# Nanobody replacements against pyridoxamine 5'-phosphate oxidase

The target is pyridoxamine 5'-phosphate oxidase from Streptomyces regalis. The structures and outcomes here are unverified computational predictions, not measurements.

Target sequence: MVELSRVEALDLLGTVQLGRVAFTDQALPAIRPVNHLVVEGDIIVRTHGGSALLGRALLSEVVAYEADEIDPVTRTGWSVLVTGTATRVADAAELARYQGLLTPWIEAEMGQVVRIRPEIVSGYRLVRKSVSGVPSP

Starting nanobody: QVQLVESGGGLVQPGGSLRLSCVDSRSDPSIYIKNWYRQAPGKERELVAALFQLGSTKYADSVKGRFTISRDNAKNTVYLQMRDLKPEDTAVYYCNLSLFYLDEGGPWGQGTQVTVSS

The site spans helical residues (Leu10, Asp11, Thr15, Arg97), strands (His36 to Val39) and loops (Val16, Gln17, Leu101). The binder's CDR1 meets Arg97, its CDR2 surrounds Asp11, and its CDR3 lies against Thr15 and Leu37. Numbering is sequential along each chain, not by antibody convention. Each candidate is compared with the parent, the best design so far.

## Y32W and Y101M

Problem: Do Y32W and Y101M hurt binding?

Solution: No, they are predicted to help, and both are kept. In CDR1, Tyr32 grazes target Leu101, whereas Trp32 has no steady contact. In CDR3, Met101 preserves Tyr101's packing and backbone hydrogen bond with target Thr15, which binder Ile33 now also touches. This candidate alone cannot apportion credit.

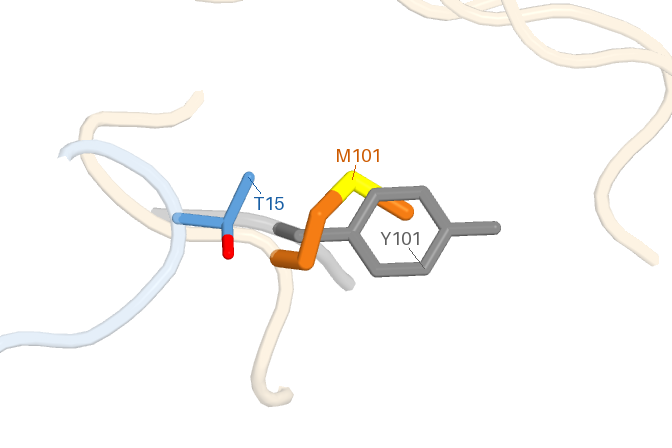
Y101M beside target Thr15, with the old side chain gray, the new orange and the target's residues blue. These views use one predicted model apiece and draw its polar contacts as dashes; only those that persist from model to model count as bonds in the text.

## S30D, F52V and S56T

Problem: Are S30D, F52V and S56T a gain, loss or wash?

Solution: A large predicted loss, with no reliable pose. In the parent, Ser30 hydrogen-bonds to target Arg97, Phe52 rests on target Asp11 and Thr15, and Ser56 hydrogen-bonds to that aspartate. Valine may cover too little surface, but no replacement is isolated.

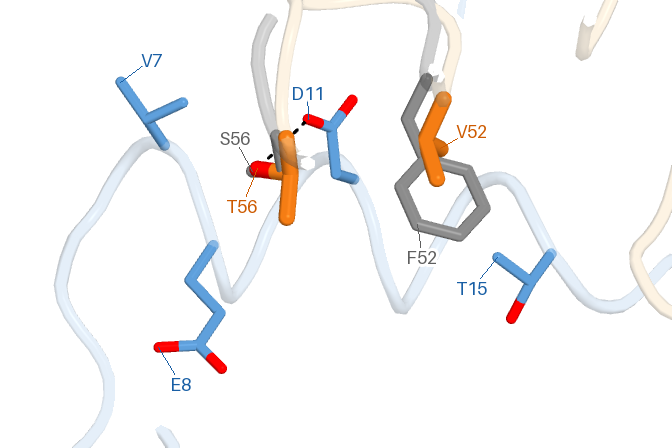
S56T and F52V near target Asp11 and Thr15.

## I31L, L54I and L99I

Problem: Would I31L, L54I and L99I hurt how the binder sticks?

Solution: Yes, severely: the prediction finds no convincing placement. The parent's Ile31 touches target Val39 and Leu101; its Leu54, target Leu10, Asp11 and Gly41; its Leu99, target Leu37 and Leu101. These replacements preserve size and hydrophobicity, so branching probably matters somewhere.

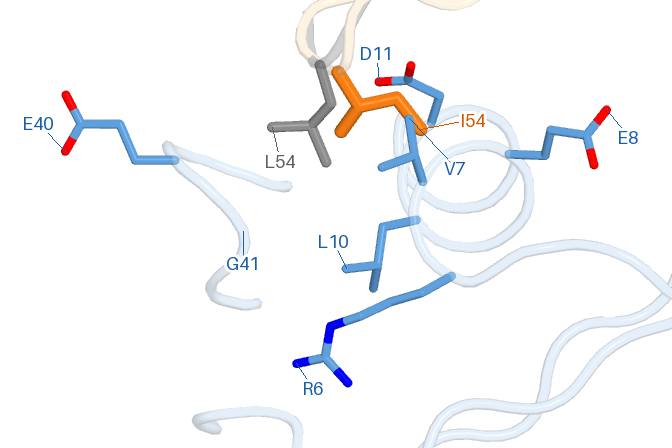
L54I, overlaid on the earlier pose, near target Leu10, Asp11 and Gly41.

## L54S and S56T

Problem: True or false: the L54S, S56T candidate would outbind the parent.

Solution: False, it is predicted to fall far short, with no dependable pose. Both CDR2 positions contact target Asp11 in the parent. Serine may give up Leu54's nonpolar packing on target Leu10, while threonine retains a hydroxyl, but the effects are not separated.

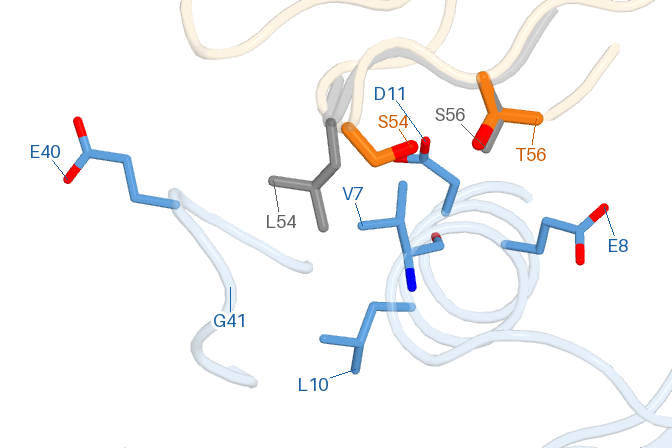
L54S and S56T, overlaid on the earlier pose, near target Leu10 and Asp11.

## M101Y

Problem: Does M101Y hurt binding?

Solution: Yes, predicted binding weakens. Tyrosine keeps methionine's contacts with target Thr15, but binder Ile33 loses that residue, while binder Ile31 picks up target Arg97. Flexible methionine may let its neighbors settle better. This reversal supports crediting Met101 in the first candidate.

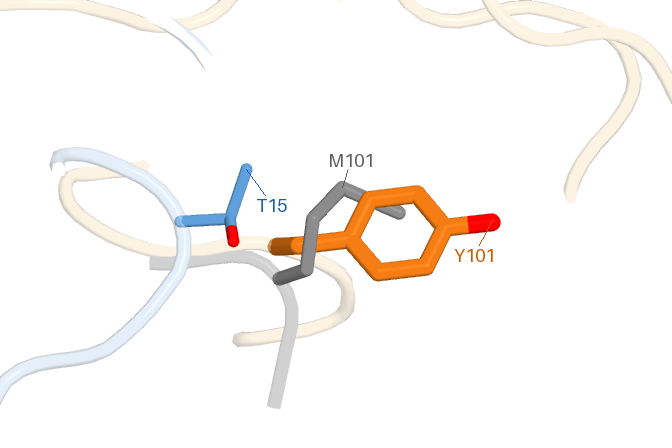
M101Y beside target Thr15.

## F52W, G55A and F100G

Problem: Gain, loss or wash for F52W, G55A and F100G?

Solution: A heavy predicted loss, leaving the binder's position uncertain. Glycine removes the Phe100 ring that covers target Thr15, Val16, Gln17 and Leu37. Added bulk at binder Phe52 and Gly55 could also crowd target Asp11. Any of these might be responsible.

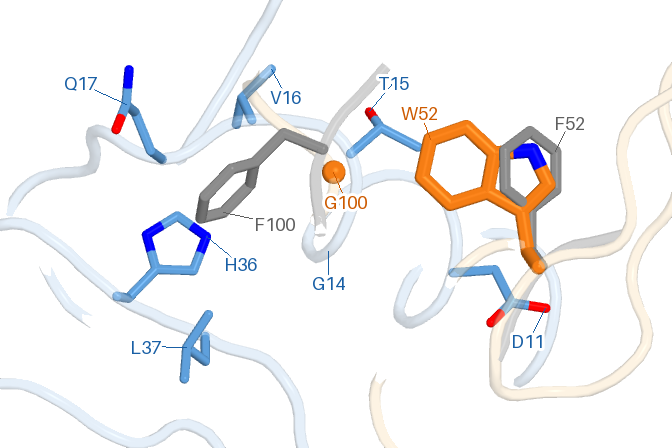
F100G and F52W, overlaid on the earlier pose, near target Asp11, Thr15 and Leu37.

## F100Y

Problem: Would F100Y weaken the binder's hold?

Solution: No, it is predicted to help, and this candidate becomes the parent. Tyr100 keeps the ring's packing on target Thr15, Val16, Gln17 and Leu37 and adds a hydrogen bond to the target's His36 backbone. The hydroxyl likely supplies a polar anchor without sacrificing fit.

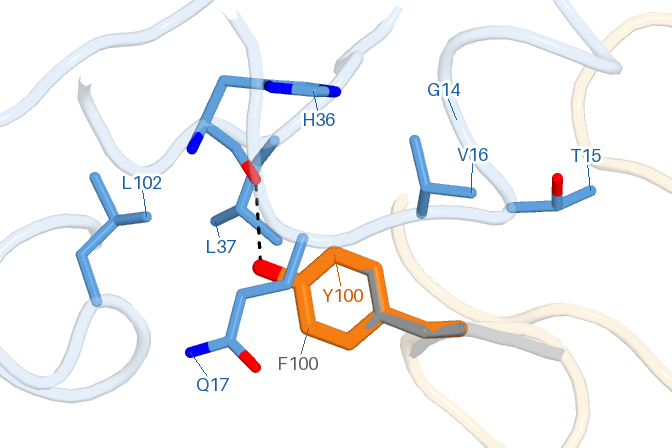
F100Y among target Thr15, Val16, Gln17, His36 and Leu37.

## S30Y, F52N and Q53N

Problem: True or false: S30Y, F52N and Q53N would improve binding.

Solution: False, the candidate is predicted to do far worse and has no trustworthy pose. Tyrosine may crowd Ser30's place by target Glu40 and Arg97, and asparagine lacks Phe52's broad nonpolar face. Binder Gln53, which makes a backbone hydrogen bond to target Asp11, also shortens, so the cause is unresolved.

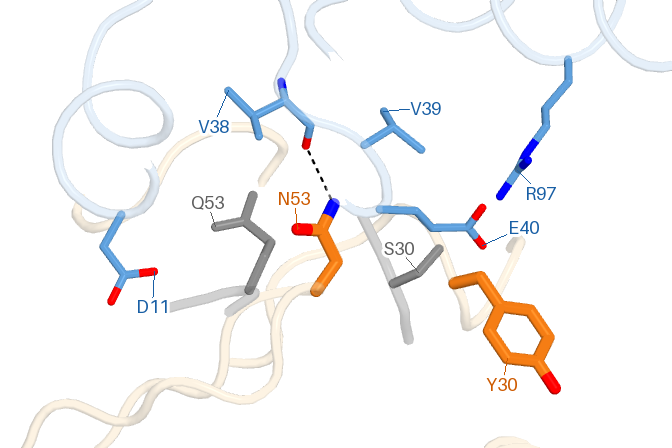
S30Y and Q53N near target Asp11, Glu40 and Arg97.

## I31W and Q53R

Problem: Do I31W and Q53R hurt binding?

Solution: Yes, according to the prediction. Trp31 adds target Arg97 to isoleucine's contacts, and Arg53 adds hydrogen bonds to the backbone of target Gly14 and Val38. However, binder Leu54 loses target Gly41, and binder Tyr100 loses target Leu37. The added bulk may disturb packing elsewhere.

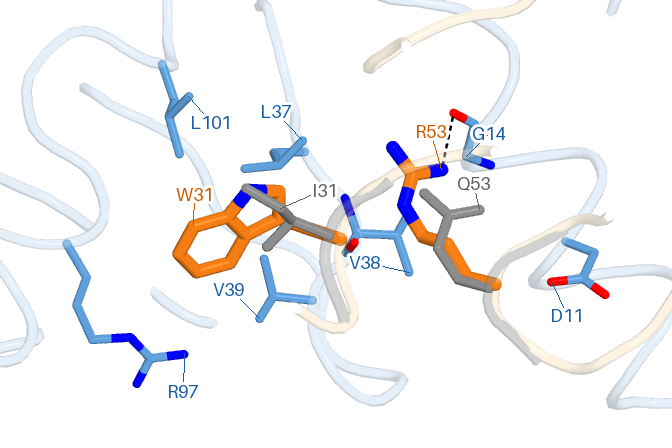
I31W and Q53R near target Gly14, Val38, Val39 and Arg97.

## L54E and S56R

Problem: Are L54E and S56R a gain, loss or wash?

Solution: A steep predicted loss, without a credible pose. Glutamate puts negative charge where Leu54 packs against target Leu10 and acidic Asp11. Arginine could pair with that aspartate but may be too long for Ser56's place. Neither explanation is tested separately.

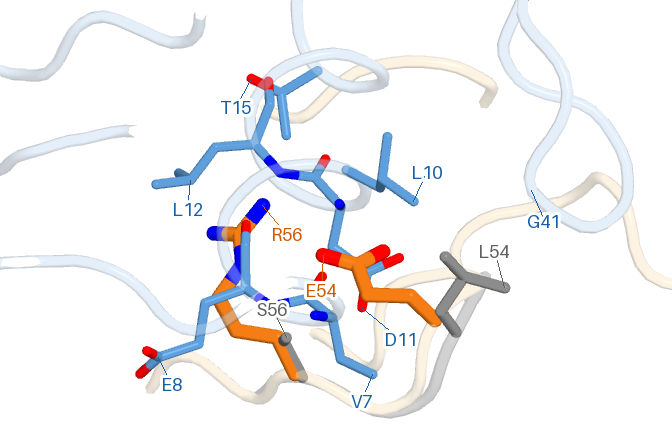
L54E and S56R, overlaid on the earlier pose, near target Leu10 and Asp11.

## L54I

Problem: Would L54I alone hurt binding?

Solution: Yes, badly, and no reliable pose is predicted. Isoleucine branches nearer the backbone than leucine, which may spoil the packing on target Leu10 or the backbone hydrogen bond to target Asp11. This replacement could by itself explain the third candidate's result.

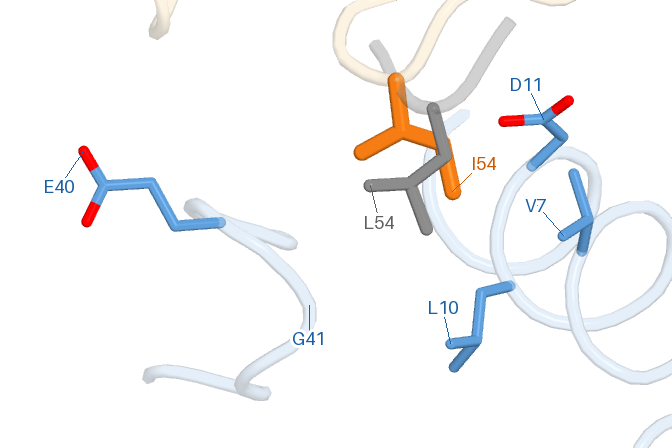
L54I near target Leu10, Asp11 and Gly41.

## W32Y, Q53R and S56T

Problem: True or false: the W32Y, Q53R, S56T candidate would outbind the parent.

Solution: True, in the prediction, and all three carry forward. Neither residue at binder position 32 has a steady contact. Arg53 keeps the backbone bond to target Asp11 and reaches the backbone of target Gly14 and Val38, plausibly donating to their carbonyls. Thr56 preserves serine's contacts with Asp11. Credit cannot be divided, but Thr56 evidently fits here, suggesting that its companions caused the earlier losses.

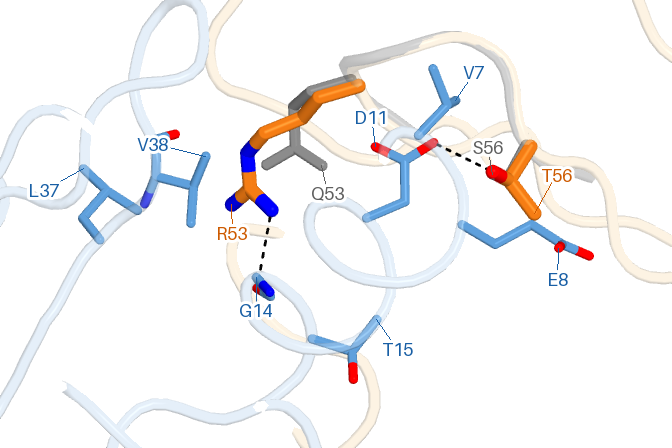
Q53R and S56T near target Asp11, Gly14 and Val38.

## I31W

Problem: Does I31W alone hurt binding?

Solution: Yes, predicted binding drops. Tryptophan retains isoleucine's packing on target Val39 and Leu101 and also touches target Arg97 and Tyr98. These contacts do not explain the loss, though it points to Trp31 as the liability in the earlier pairing with Arg53.

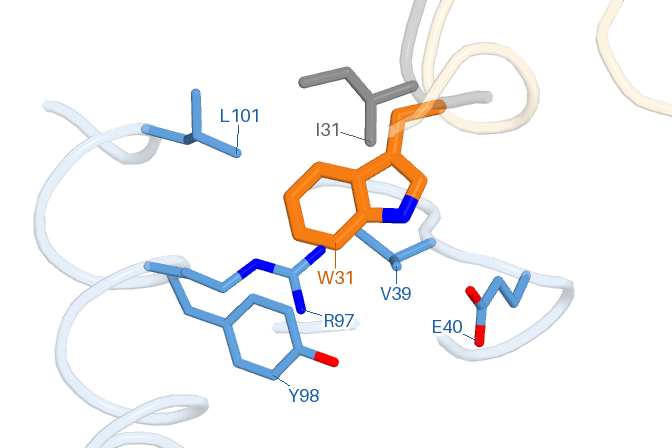
I31W near target Val39, Arg97, Tyr98 and Leu101.

## Y100E

Problem: Gain, loss or wash for Y100E?

Solution: A large predicted loss, with no settled pose. Tyr100 covers target Val16 and Leu37 and bonds to the target's His36 backbone. Glutamate lacks the ring and would probably bury a charge against this partly nonpolar patch.

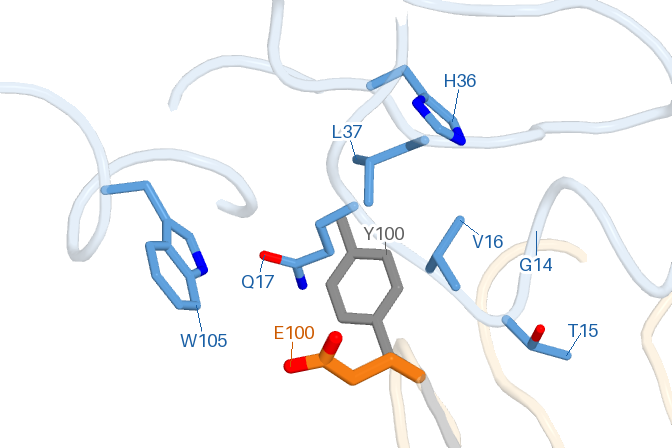
Y100E near target Val16, His36 and Leu37.

## T56E and Y100I

Problem: Would T56E and Y100I loosen the binder's hold?

Solution: Yes, sharply, and the predicted placement becomes unreliable. Glutamate may repel target Asp11, Thr56's hydrogen-bond partner. Isoleucine stays hydrophobic but lacks Tyr100's flat ring and the hydroxyl to reach target His36. Either could account for the loss.

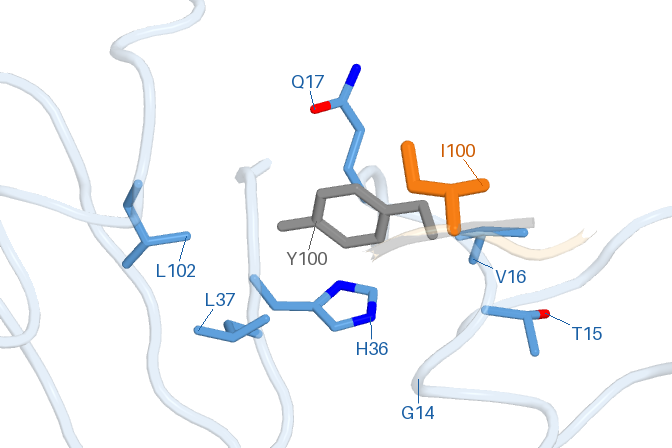
Y100I, overlaid on the earlier pose, near target Val16, His36 and Leu37.

## What this target wants

The best design is the twelfth candidate, carrying Q53R, S56T, F100Y and Y101M, with Tyr32 restored. It is predicted to bind far better than the start, with moderate confidence in its interface.

Final sequence: QVQLVESGGGLVQPGGSLRLSCVDSRSDPSIYIKNWYRQAPGKERELVAALFRLGTTKYADSVKGRFTISRDNAKNTVYLQMRDLKPEDTAVYYCNLSLYMLDEGGPWGQGTQVTVSS

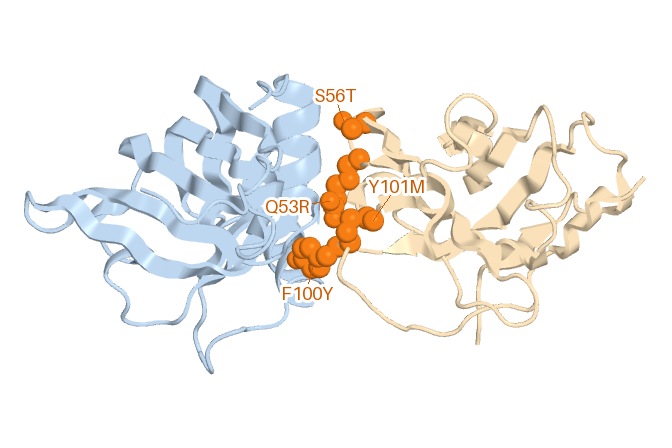
The final complex, with the target pale blue, the binder pale orange and side chains that differ from the start as orange spheres.

The predictions favor a CDR2 that wraps target Asp11 in backbone hydrogen bonds, with leucine at 54 and a small hydroxyl side chain at 56. Arg53 reaches additional target backbone, and Phe52 covers target Thr15, though neither is tested alone. In CDR3, they favor an aromatic ring at 100, preferably tyrosine, and methionine over tyrosine at 101. In CDR1, Ile31 packs against target Val39 and Leu101, while Asp28 keeps its salt bridge to target Arg97.

They disfavor isoleucine at binder position 54, tryptophan at 31 and glutamate at 100. Every candidate that removes Phe52, Leu54 or the ring at 100 fares far worse, although most carry other replacements too. In these predictions, neither similar chemistry nor extra contacts guarantees a better fit.